The surface this binder covers is a mixed one: strand edges with several acidic side chains, a glycine-containing loop beside them, a second loop with a leucine near its tip, and a patch rich in tyrosine. The target is a DUF4316 domain-containing protein from Eubacteriales, and the binder is a 73-residue minibinder. Structures and outcomes here all come from computation; nobody has checked any of them at the bench.

Target sequence: MKEETTITFLASECGEFHGMGECIECTSLKEAFRHYQRFCKRSPQMVPSLEFSLHHADDPLYNEGEYPLATGEKGKELLSYVPYYANHPLVQEAVRELEKLEEQQKRQKKQSRER
Starting binder sequence: RRFASLRDMTPRRRKYLFETVRAAYMLWLRGVYGSLEALIEAARADFDDPEDFEVFAEVFRRFVRRHEEYRRR

A model of the two together, with the target as the first chain:
């Protein structure tokens, strides 16, 4: 059995100031995104954040931190400083999944307004 | 064990640690310090708890080395 690397996601209600609001770690990006959306609606002035962490089975200390997850040009800029993350398949898949979740959100909001 | 303490950290405390690691990494990329250890020692003053500093230092060294493997010069 190969050593396994996994990814988790952190939704934070206060993205810029520690010790305020909720922080929720999830193994599912969809679940973390749901909490992130809730924080954005509830506390937009606290600038909620969405982050990822990589966990290596043979060294769980390494990469158990948080790094901002974003799509588009902002996401490309953020990843440009961290080439290991930029080239990691789990991070690349997370970016693609987030793109899909954001697109689904836009469709749902449009349908809700038209009702 | 020192490394096991990261597994026991709350998500909020871990977020704080890695925000500090990211800030230090951006400063490192600017080339202000002559060595990684000089930057790490300068960061000591930012920690009230010496144990937190030691965790930061170990995580930051690994973070820098991991990403520098992919950086072109």
């Amino acid at each position: 059995m190969k050593e396994e690397t996994t990814i988790t996601f952190l939704a934070s209600e206060c993205g810029e100031f520690h010790g305020m609001g909720e922080c929720i770690e999830c193994t599912s990006l969809k679940e973390a995104f749901r909490h992130y959306q809730r924080f954005c609606k509830r506390s937009p002035q606290m600038v909620p954040s969405l982050e990822f962490s990589l966990h290596h089975a043979d060294d769980p200390l390494y990469n158990e931190g948080e790094y901002p997850l974003a799509t588009g040009e902002k996401g490309k800029e953020l990843l440009s400083y961290v080439p290991y993350y930029a080239n990691h398949p789990l991070v690349q898949e997370a970016v693609r999944e987030l793109e899909k979740l954001e697109e689904q959100q836009k469709r749902q909001k449009k349908q809700s307004r038209e009702r | 064990r020192r490394f096991a303490s990261l597994r026991d950290m709350t998500p909020r405390r871990r977020k704080y640690l890695f925000e500090t690691v990211r800030a230090a990494y951006m400063l490192w990329l600017r080339g202000v310090y002559g060595s990684l250890e000089a930057l790490i020692e300068a960061a000591r003053a930012d920690f009230d708890d010496p144990e937190d500093f030691e965790v930061f230092a170990e995580v930051f060294r690994r973070f820098v080395r991991r990403h520098e493997e992919y950086r072109r010069r």

In the starting model, the binder's N-terminal loop and helix 3 met target L61, helix 1 ran across the acidic strands, and the far ends of helices 1 and 3 reached target Y81 to Y85. Each trial below changed the best design so far.

The first trial was L6S/R12E. Binder L6, in the loop, packed on target L61. R12, on helix 1, packed on target G19 and C23, and its side chain hydrogen-bonded to the backbone of G21. Against the target, the L6S/R12E variant was predicted to perform far worse than the best design so far, which stayed as it was. The model couldn't settle on a binding pose, so there are no new contacts to read. Swapping a positive charge for a negative one near target E25 probably didn't help, but the two mutations can't be separated.

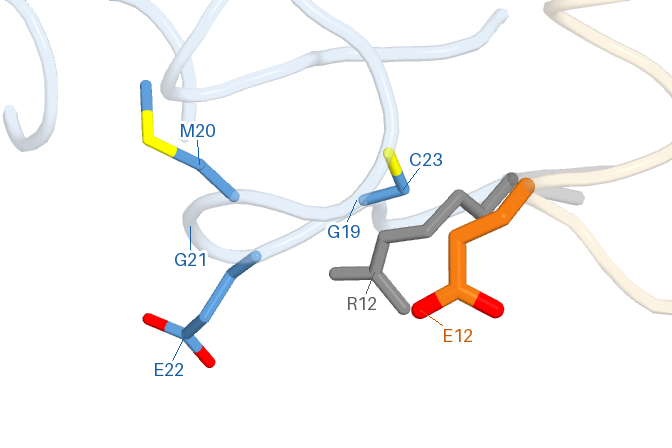
Close-up of R12E, with the variant laid onto the earlier design's pose: old side chain gray, new one orange, target residues G19, M20, G21, E22 and C23 blue. These views use one predicted model apiece and draw its polar contacts as dashes; the description keeps to bonds found in a majority of the models.

Next came V59F. V59, on helix 3, packed on target L61. So here's the deal with the V59F variant: it was predicted to bind the target worse, and it was dropped. F59 still packed on L61, but binder K15 lost its contact with target S12 and H67 lost P83. The larger ring may have fitted less comfortably than valine.

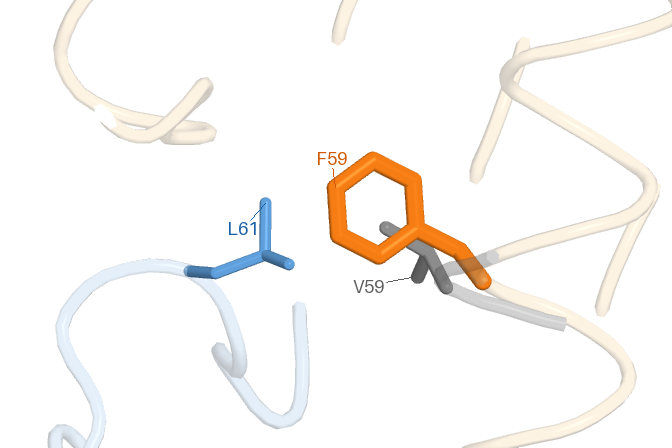
Close-up of V59F with target residue L61.

The third trial was P11E/R66F. P11, early in helix 1, only grazed target L10 and C23, while R66 on helix 3 packed on target Y84 and hydrogen-bonded to it. As for P11E/R66F, the binder ended up with far worse predicted binding, so neither mutation was kept. No reliable pose came out. Phenylalanine can't replace arginine's hydrogen bond, which may be part of it, though P11E could share the blame.

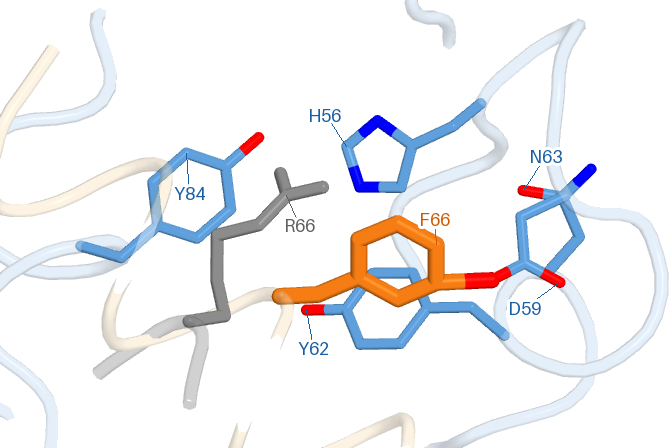
Close-up of R66F with target residues H56, D59, Y62, N63 and Y84.

Then Y16F/Y70L. Y16 on helix 1 packed on target H18, and Y70 on helix 3 packed on P83 and Y84. The Y16F/Y70L pair likely made the binder, relative to the best design so far, a much looser one by prediction, and it was set aside. The pose was again unreliable. Both mutations remove a tyrosine hydroxyl, and Y70L also removes a ring, but the trial doesn't show which loss mattered.

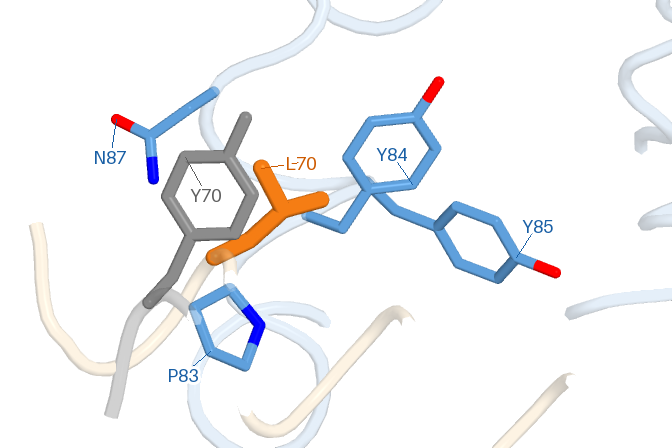
Close-up of Y70L, with the variant laid onto the earlier design's pose, and target residues P83, Y84, Y85 and N87.

Position 16 came up again in R7E/Y16L. R7, in the N-terminal loop, made only slight contact with target P60; Y16 still packed on H18. Against the target, the R7E/Y16L variant was predicted to perform worse than the best design so far, which carried on unchanged. E7 touched P60 as lightly as before, L16 held no lasting contact, and K15 lost its packing on target G15. Leucine has no aromatic ring to offer H18, a plausible contributor.

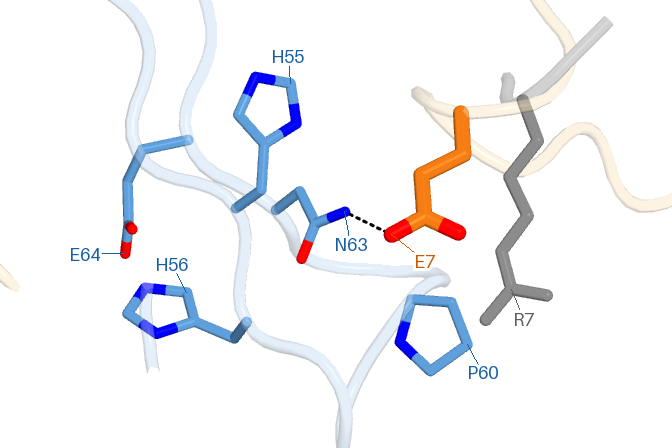
Close-up of R7E with target residues H55, H56, P60, N63 and E64.

F18W/R66Q followed. F18 on helix 1 packed on target E64, G65 and E66; R66 had its hydrogen bond and packing with Y84. So here's the deal with the F18W/R66Q variant: it was predicted to bind the target far worse, and was not carried forward. With no dependable pose, the contacts can't explain it. Tryptophan is bulkier than phenylalanine and glutamine lacks arginine's charge, so either could have hurt.

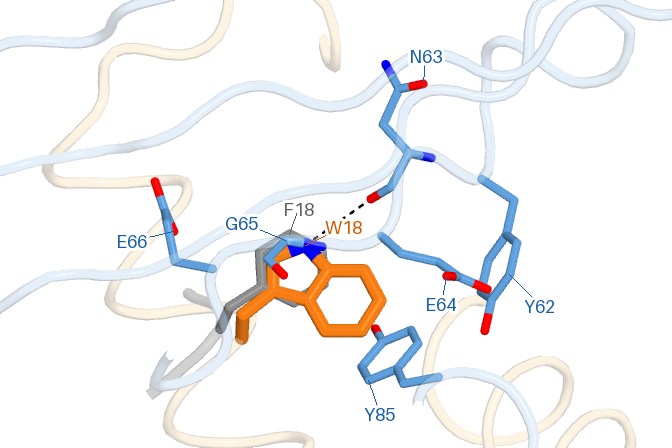
Close-up of F18W with target residues Y62, N63, E64, G65, E66 and Y85.

The next trial was M26I/R71W. M26, on helix 1, packed on target Y81, and the R71 side chain, on helix 3, hydrogen-bonded to the Y81 backbone. As for M26I/R71W, the binder ended up with worse predicted binding, and both residues reverted. I26 lost Y81, while W71 packed on P83 instead. Tryptophan's packing may not have made up for the two lost contacts.

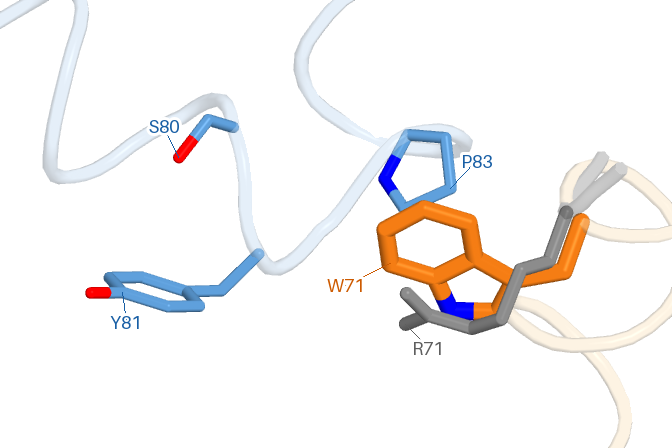
Close-up of R71W with target residues S80, Y81 and P83.

A4I was a lone mutation. A4, in the N-terminal loop, had no lasting contact with the target. The A4I mutation likely made the binder, relative to the best design so far, a tighter one by prediction, so I4 was carried forward. It now brushed target P60 and L61. A larger greasy side chain gives this loop more to offer L61, which is the likely reason.

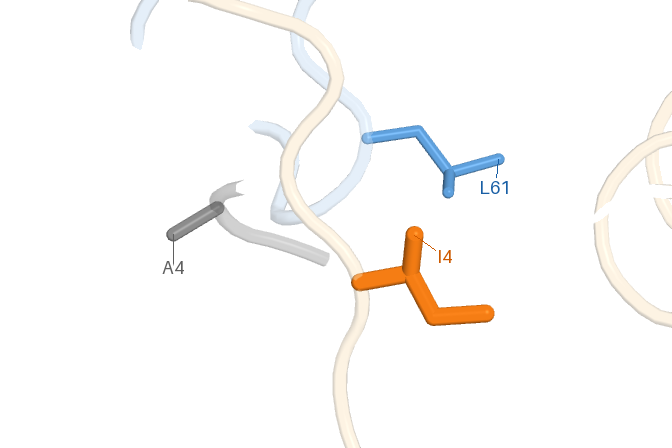
Close-up of A4I, with the old binder laid onto the new pose, and target residue L61.

On that background came L6G/Y25M. L6 now packed on target N63, and Y25 on helix 1 packed on Y81 and hydrogen-bonded to its backbone. Against the target, the L6G/Y25M variant was predicted to perform far worse than the best design so far, and I4 alone stayed in place. No trustworthy pose emerged. Glycine has no side chain to pack and methionine can't make tyrosine's hydrogen bond; the trial doesn't weigh one against the other.

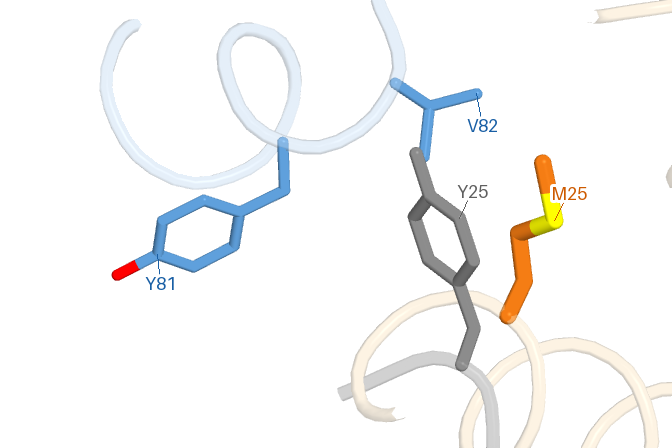
Close-up of Y25M with target residues Y81 and V82.

P11R/R22L was next. P11 lightly touched target L10, C23 and E25. R22, on helix 1, formed a salt bridge with E51, hydrogen-bonded to the E66 backbone and packed on Y67 and P68. So here's the deal with the P11R/R22L variant: it was predicted to bind the target far worse, and it went no further. The pose was too uncertain to read. Leucine can't form the salt bridge to E51, a likely part of the cost.

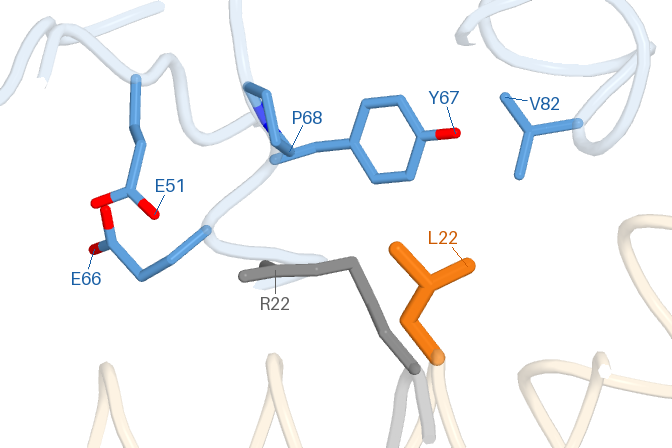
Close-up of R22L, with the variant laid onto the earlier design's pose, and target residues E51, E66, Y67, P68 and V82.

I4A/E19R undid the position 4 change and added a new one. I4 brushed P60 and L61; E19, on helix 1, packed on and hydrogen-bonded to target H18, with its negative charge close to that of E51. As for I4A/E19R, the binder ended up with far worse predicted binding, so I4 and E19 both stayed. There was no firm pose. Losing I4 should cost something, but arginine ought to suit E51 on charge alone, so the size of the drop isn't explained.

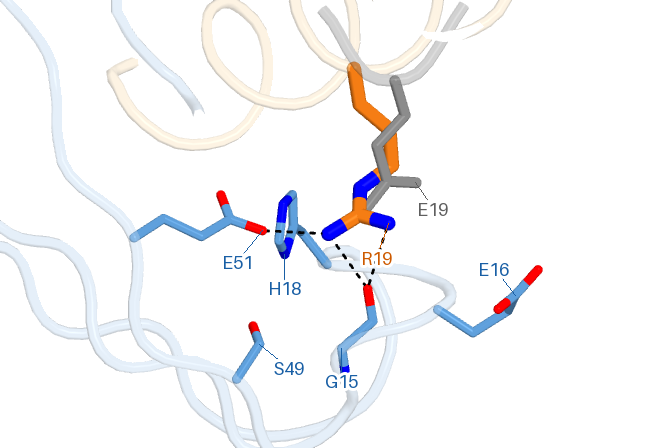
Close-up of E19R with target residues G15, E16, H18, S49 and E51.

F3P/R73E changed the two ends of the chain. Neither F3 nor R73 held a lasting contact with the target. The F3P/R73E pair likely made the binder, relative to the best design so far, a tighter one by prediction, and both were carried forward. P3 and E73 didn't touch the target either; the one gain was Y16 packing on target F17. The contacts don't really account for this result.

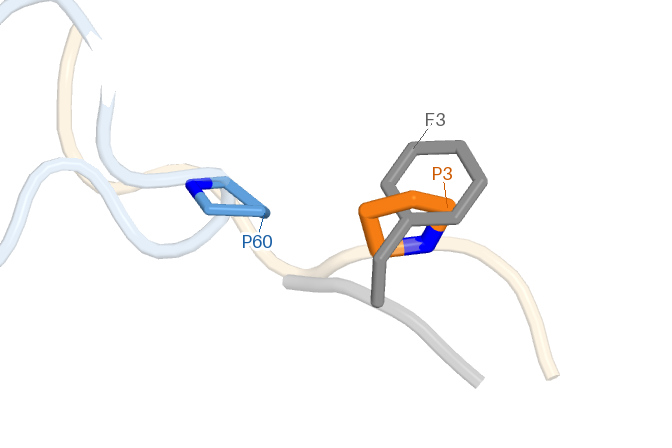
Close-up of F3P with target residue P60.

P3F/Y70A then put phenylalanine back at position 3 and trimmed position 70. P3 had no contact; Y70 packed on target P83, Y84 and N87. Against the target, the P3F/Y70A variant was predicted to perform better than the best design so far, and it took over that role, with E73 retained. A70 kept P83 and Y84 but lost N87. R7 gained a side-chain hydrogen bond to the A57 backbone, and R71 one to the Y81 backbone. The smaller alanine may have made room for R71, though F3 came along too.

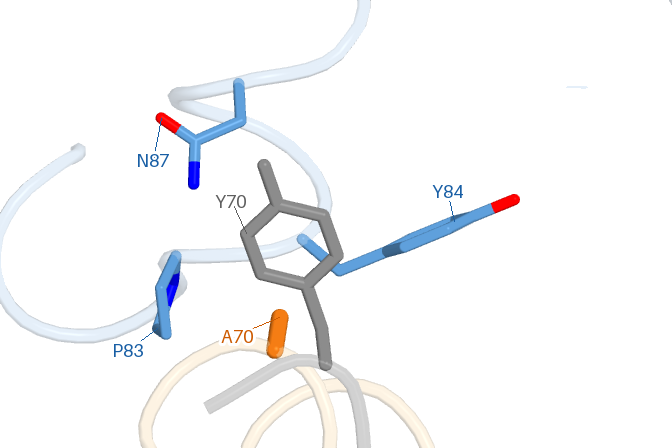
Close-up of Y70A with target residues P83, Y84 and N87.

R7F tested that loop arginine by itself. R7 now hydrogen-bonded to the A57 backbone and packed on target Y62. So here's the deal with the R7F variant: it was predicted to bind the target worse, and R7 stayed. F7 packed on P60 instead, while I4 lost L61 and S5 and L6 lost their hydrogen bonds to P60 and L61. Phenylalanine's side chain can't hydrogen-bond to A57, which may have loosened the loop.

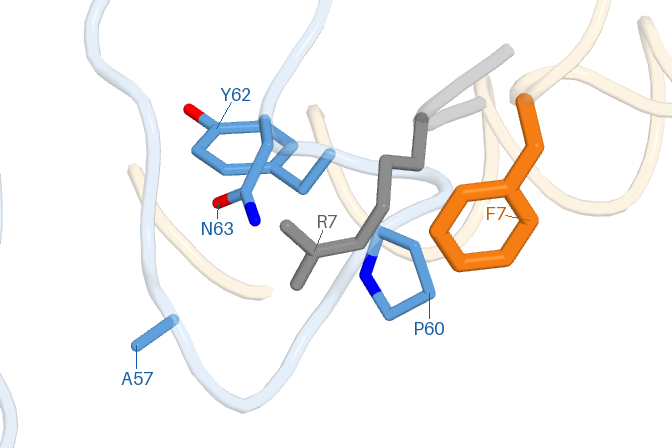
Close-up of R7F with target residues A57, P60, Y62 and N63.

R12F, also a single mutation, replaced an arginine that hydrogen-bonded to the G21 backbone and packed on C23. As for R12F, the binder ended up with far worse predicted binding, and the arginine was kept. F12 packed on target H18 and G19, but the G21 hydrogen bond was gone, as were loop hydrogen bonds from S5 and L6. A nonpolar ring can't stand in for arginine's polar contact, the likeliest reason.

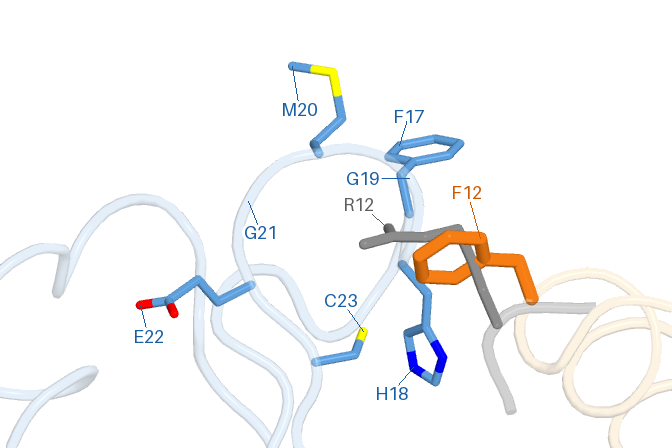
Close-up of R12F with target residues F17, H18, G19, M20, G21, E22 and C23.

R7A returned to position 7, where arginine still had its A57 hydrogen bond and Y62 packing. The R7A mutation likely made the binder, relative to the best design so far, a looser one by prediction, and was discarded. A7 held nothing on the target, and the same I4, S5 and L6 contacts vanished as with R7F. Alanine is too short and nonpolar to replace arginine here.

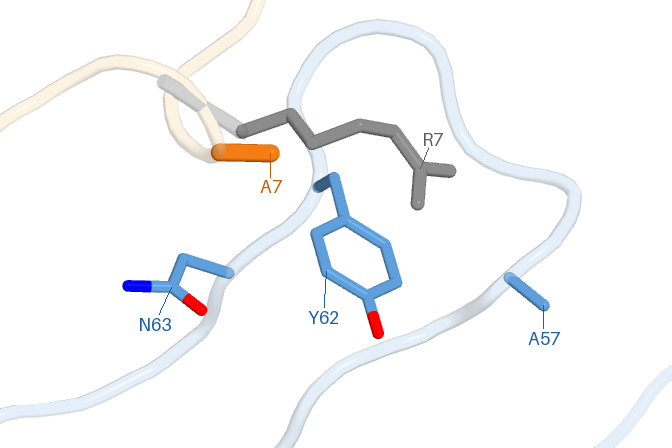
Close-up of R7A with target residues A57, Y62 and N63.

K15R kept the charge and changed the shape. K15, on helix 1, packed on target L10 and S12, hydrogen-bonded to S49 and the G15 backbone, and formed a salt bridge with E51. Against the target, the K15R variant was predicted to perform far worse than the best design so far, so lysine remained. R15 kept the salt bridge and even added hydrogen bonds, but lost S49, and R7 lost A57. Arginine's bulk may fit poorly here, yet the contacts don't explain so large a drop.

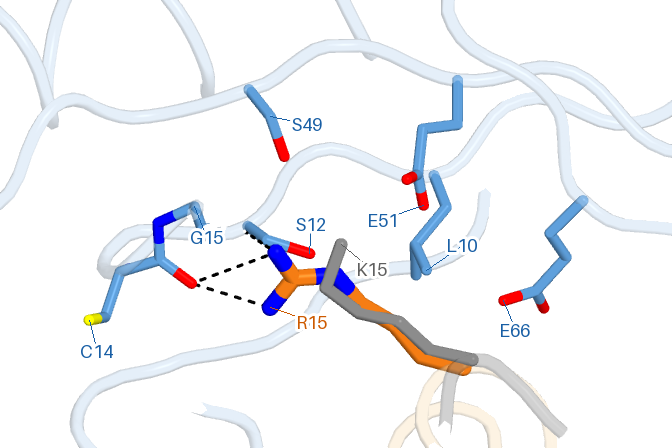
Close-up of K15R with target residues L10, S12, C14, G15, S49, E51 and E66.

The last trial was E19D/L29G. E19 packed on target F17 and hydrogen-bonded to its backbone, despite sitting near E51; L29, on helix 1, packed on Y81. So here's the deal with the E19D/L29G variant: it was predicted to bind the target far worse, and it was rejected. D19 lost F17 but stayed near E51, and G29 touched nothing. Both replacements are smaller, so lost reach and lost packing are both plausible causes.

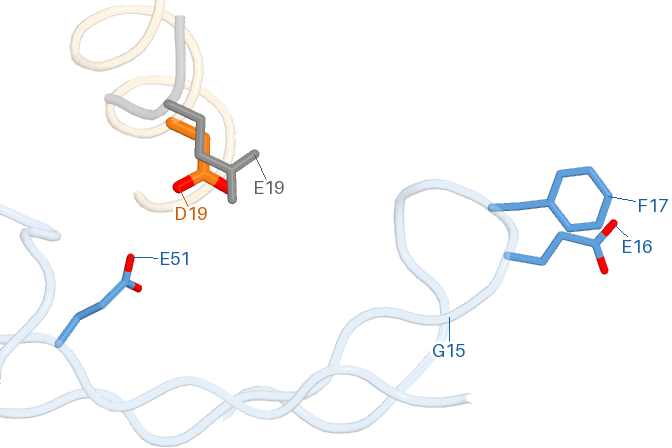
Close-up of E19D with target residues G15, E16, F17 and E51.

The overall best is therefore the P3F/Y70A design, which differs from the start by A4I, Y70A and R73E and is predicted to bind far better than it.

Final binder sequence: RRFISLRDMTPRRRKYLFETVRAAYMLWLRGVYGSLEALIEAARADFDDPEDFEVFAEVFRRFVRRHEEARRE

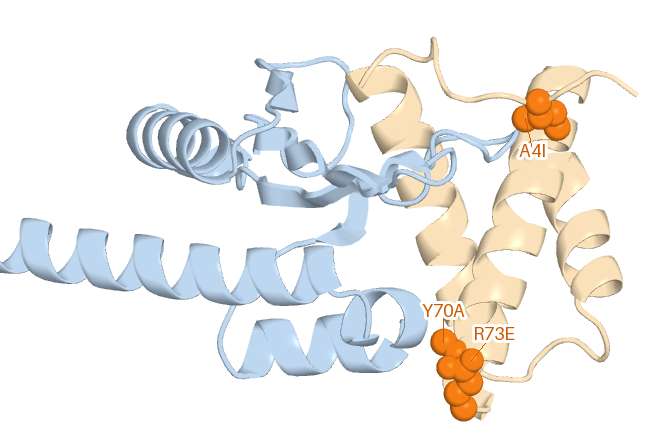
The whole final complex, target pale blue and binder pale orange, with the side chains that differ from the start as orange spheres.

So what does this target want from a binder? Along target E25, E51 and E66, the predictions favor positive side chains on helix 1: R14, K15 and R22. Charge alone isn't enough, since K15R fell far behind by itself. R12 should stay arginine for the G21 backbone; phenylalanine there failed alone, and glutamate failed in a pair. In the N-terminal loop, I4 suits L61 better than alanine, and R7 is favored over alanine or phenylalanine.

Around Y81 to Y85, the predictions favor keeping Y25, M26 and L29 on helix 1 and F63, H67 and R71 on helix 3, with a small residue at 70. The evidence for Y25, M26, L29, R71 and A70 comes from paired mutations, and F63 and H67 were never varied. The same doubt covers L6, Y16, F18, E19, R22 and R66, whose replacements all lost in pairs. V59 is clearer: it is favored over phenylalanine against L61. Avoid giving up side-chain hydrogen bonds to the target's backbone for plain greasy bulk, and don't read much into positions 3 and 73, which helped or changed without touching the target.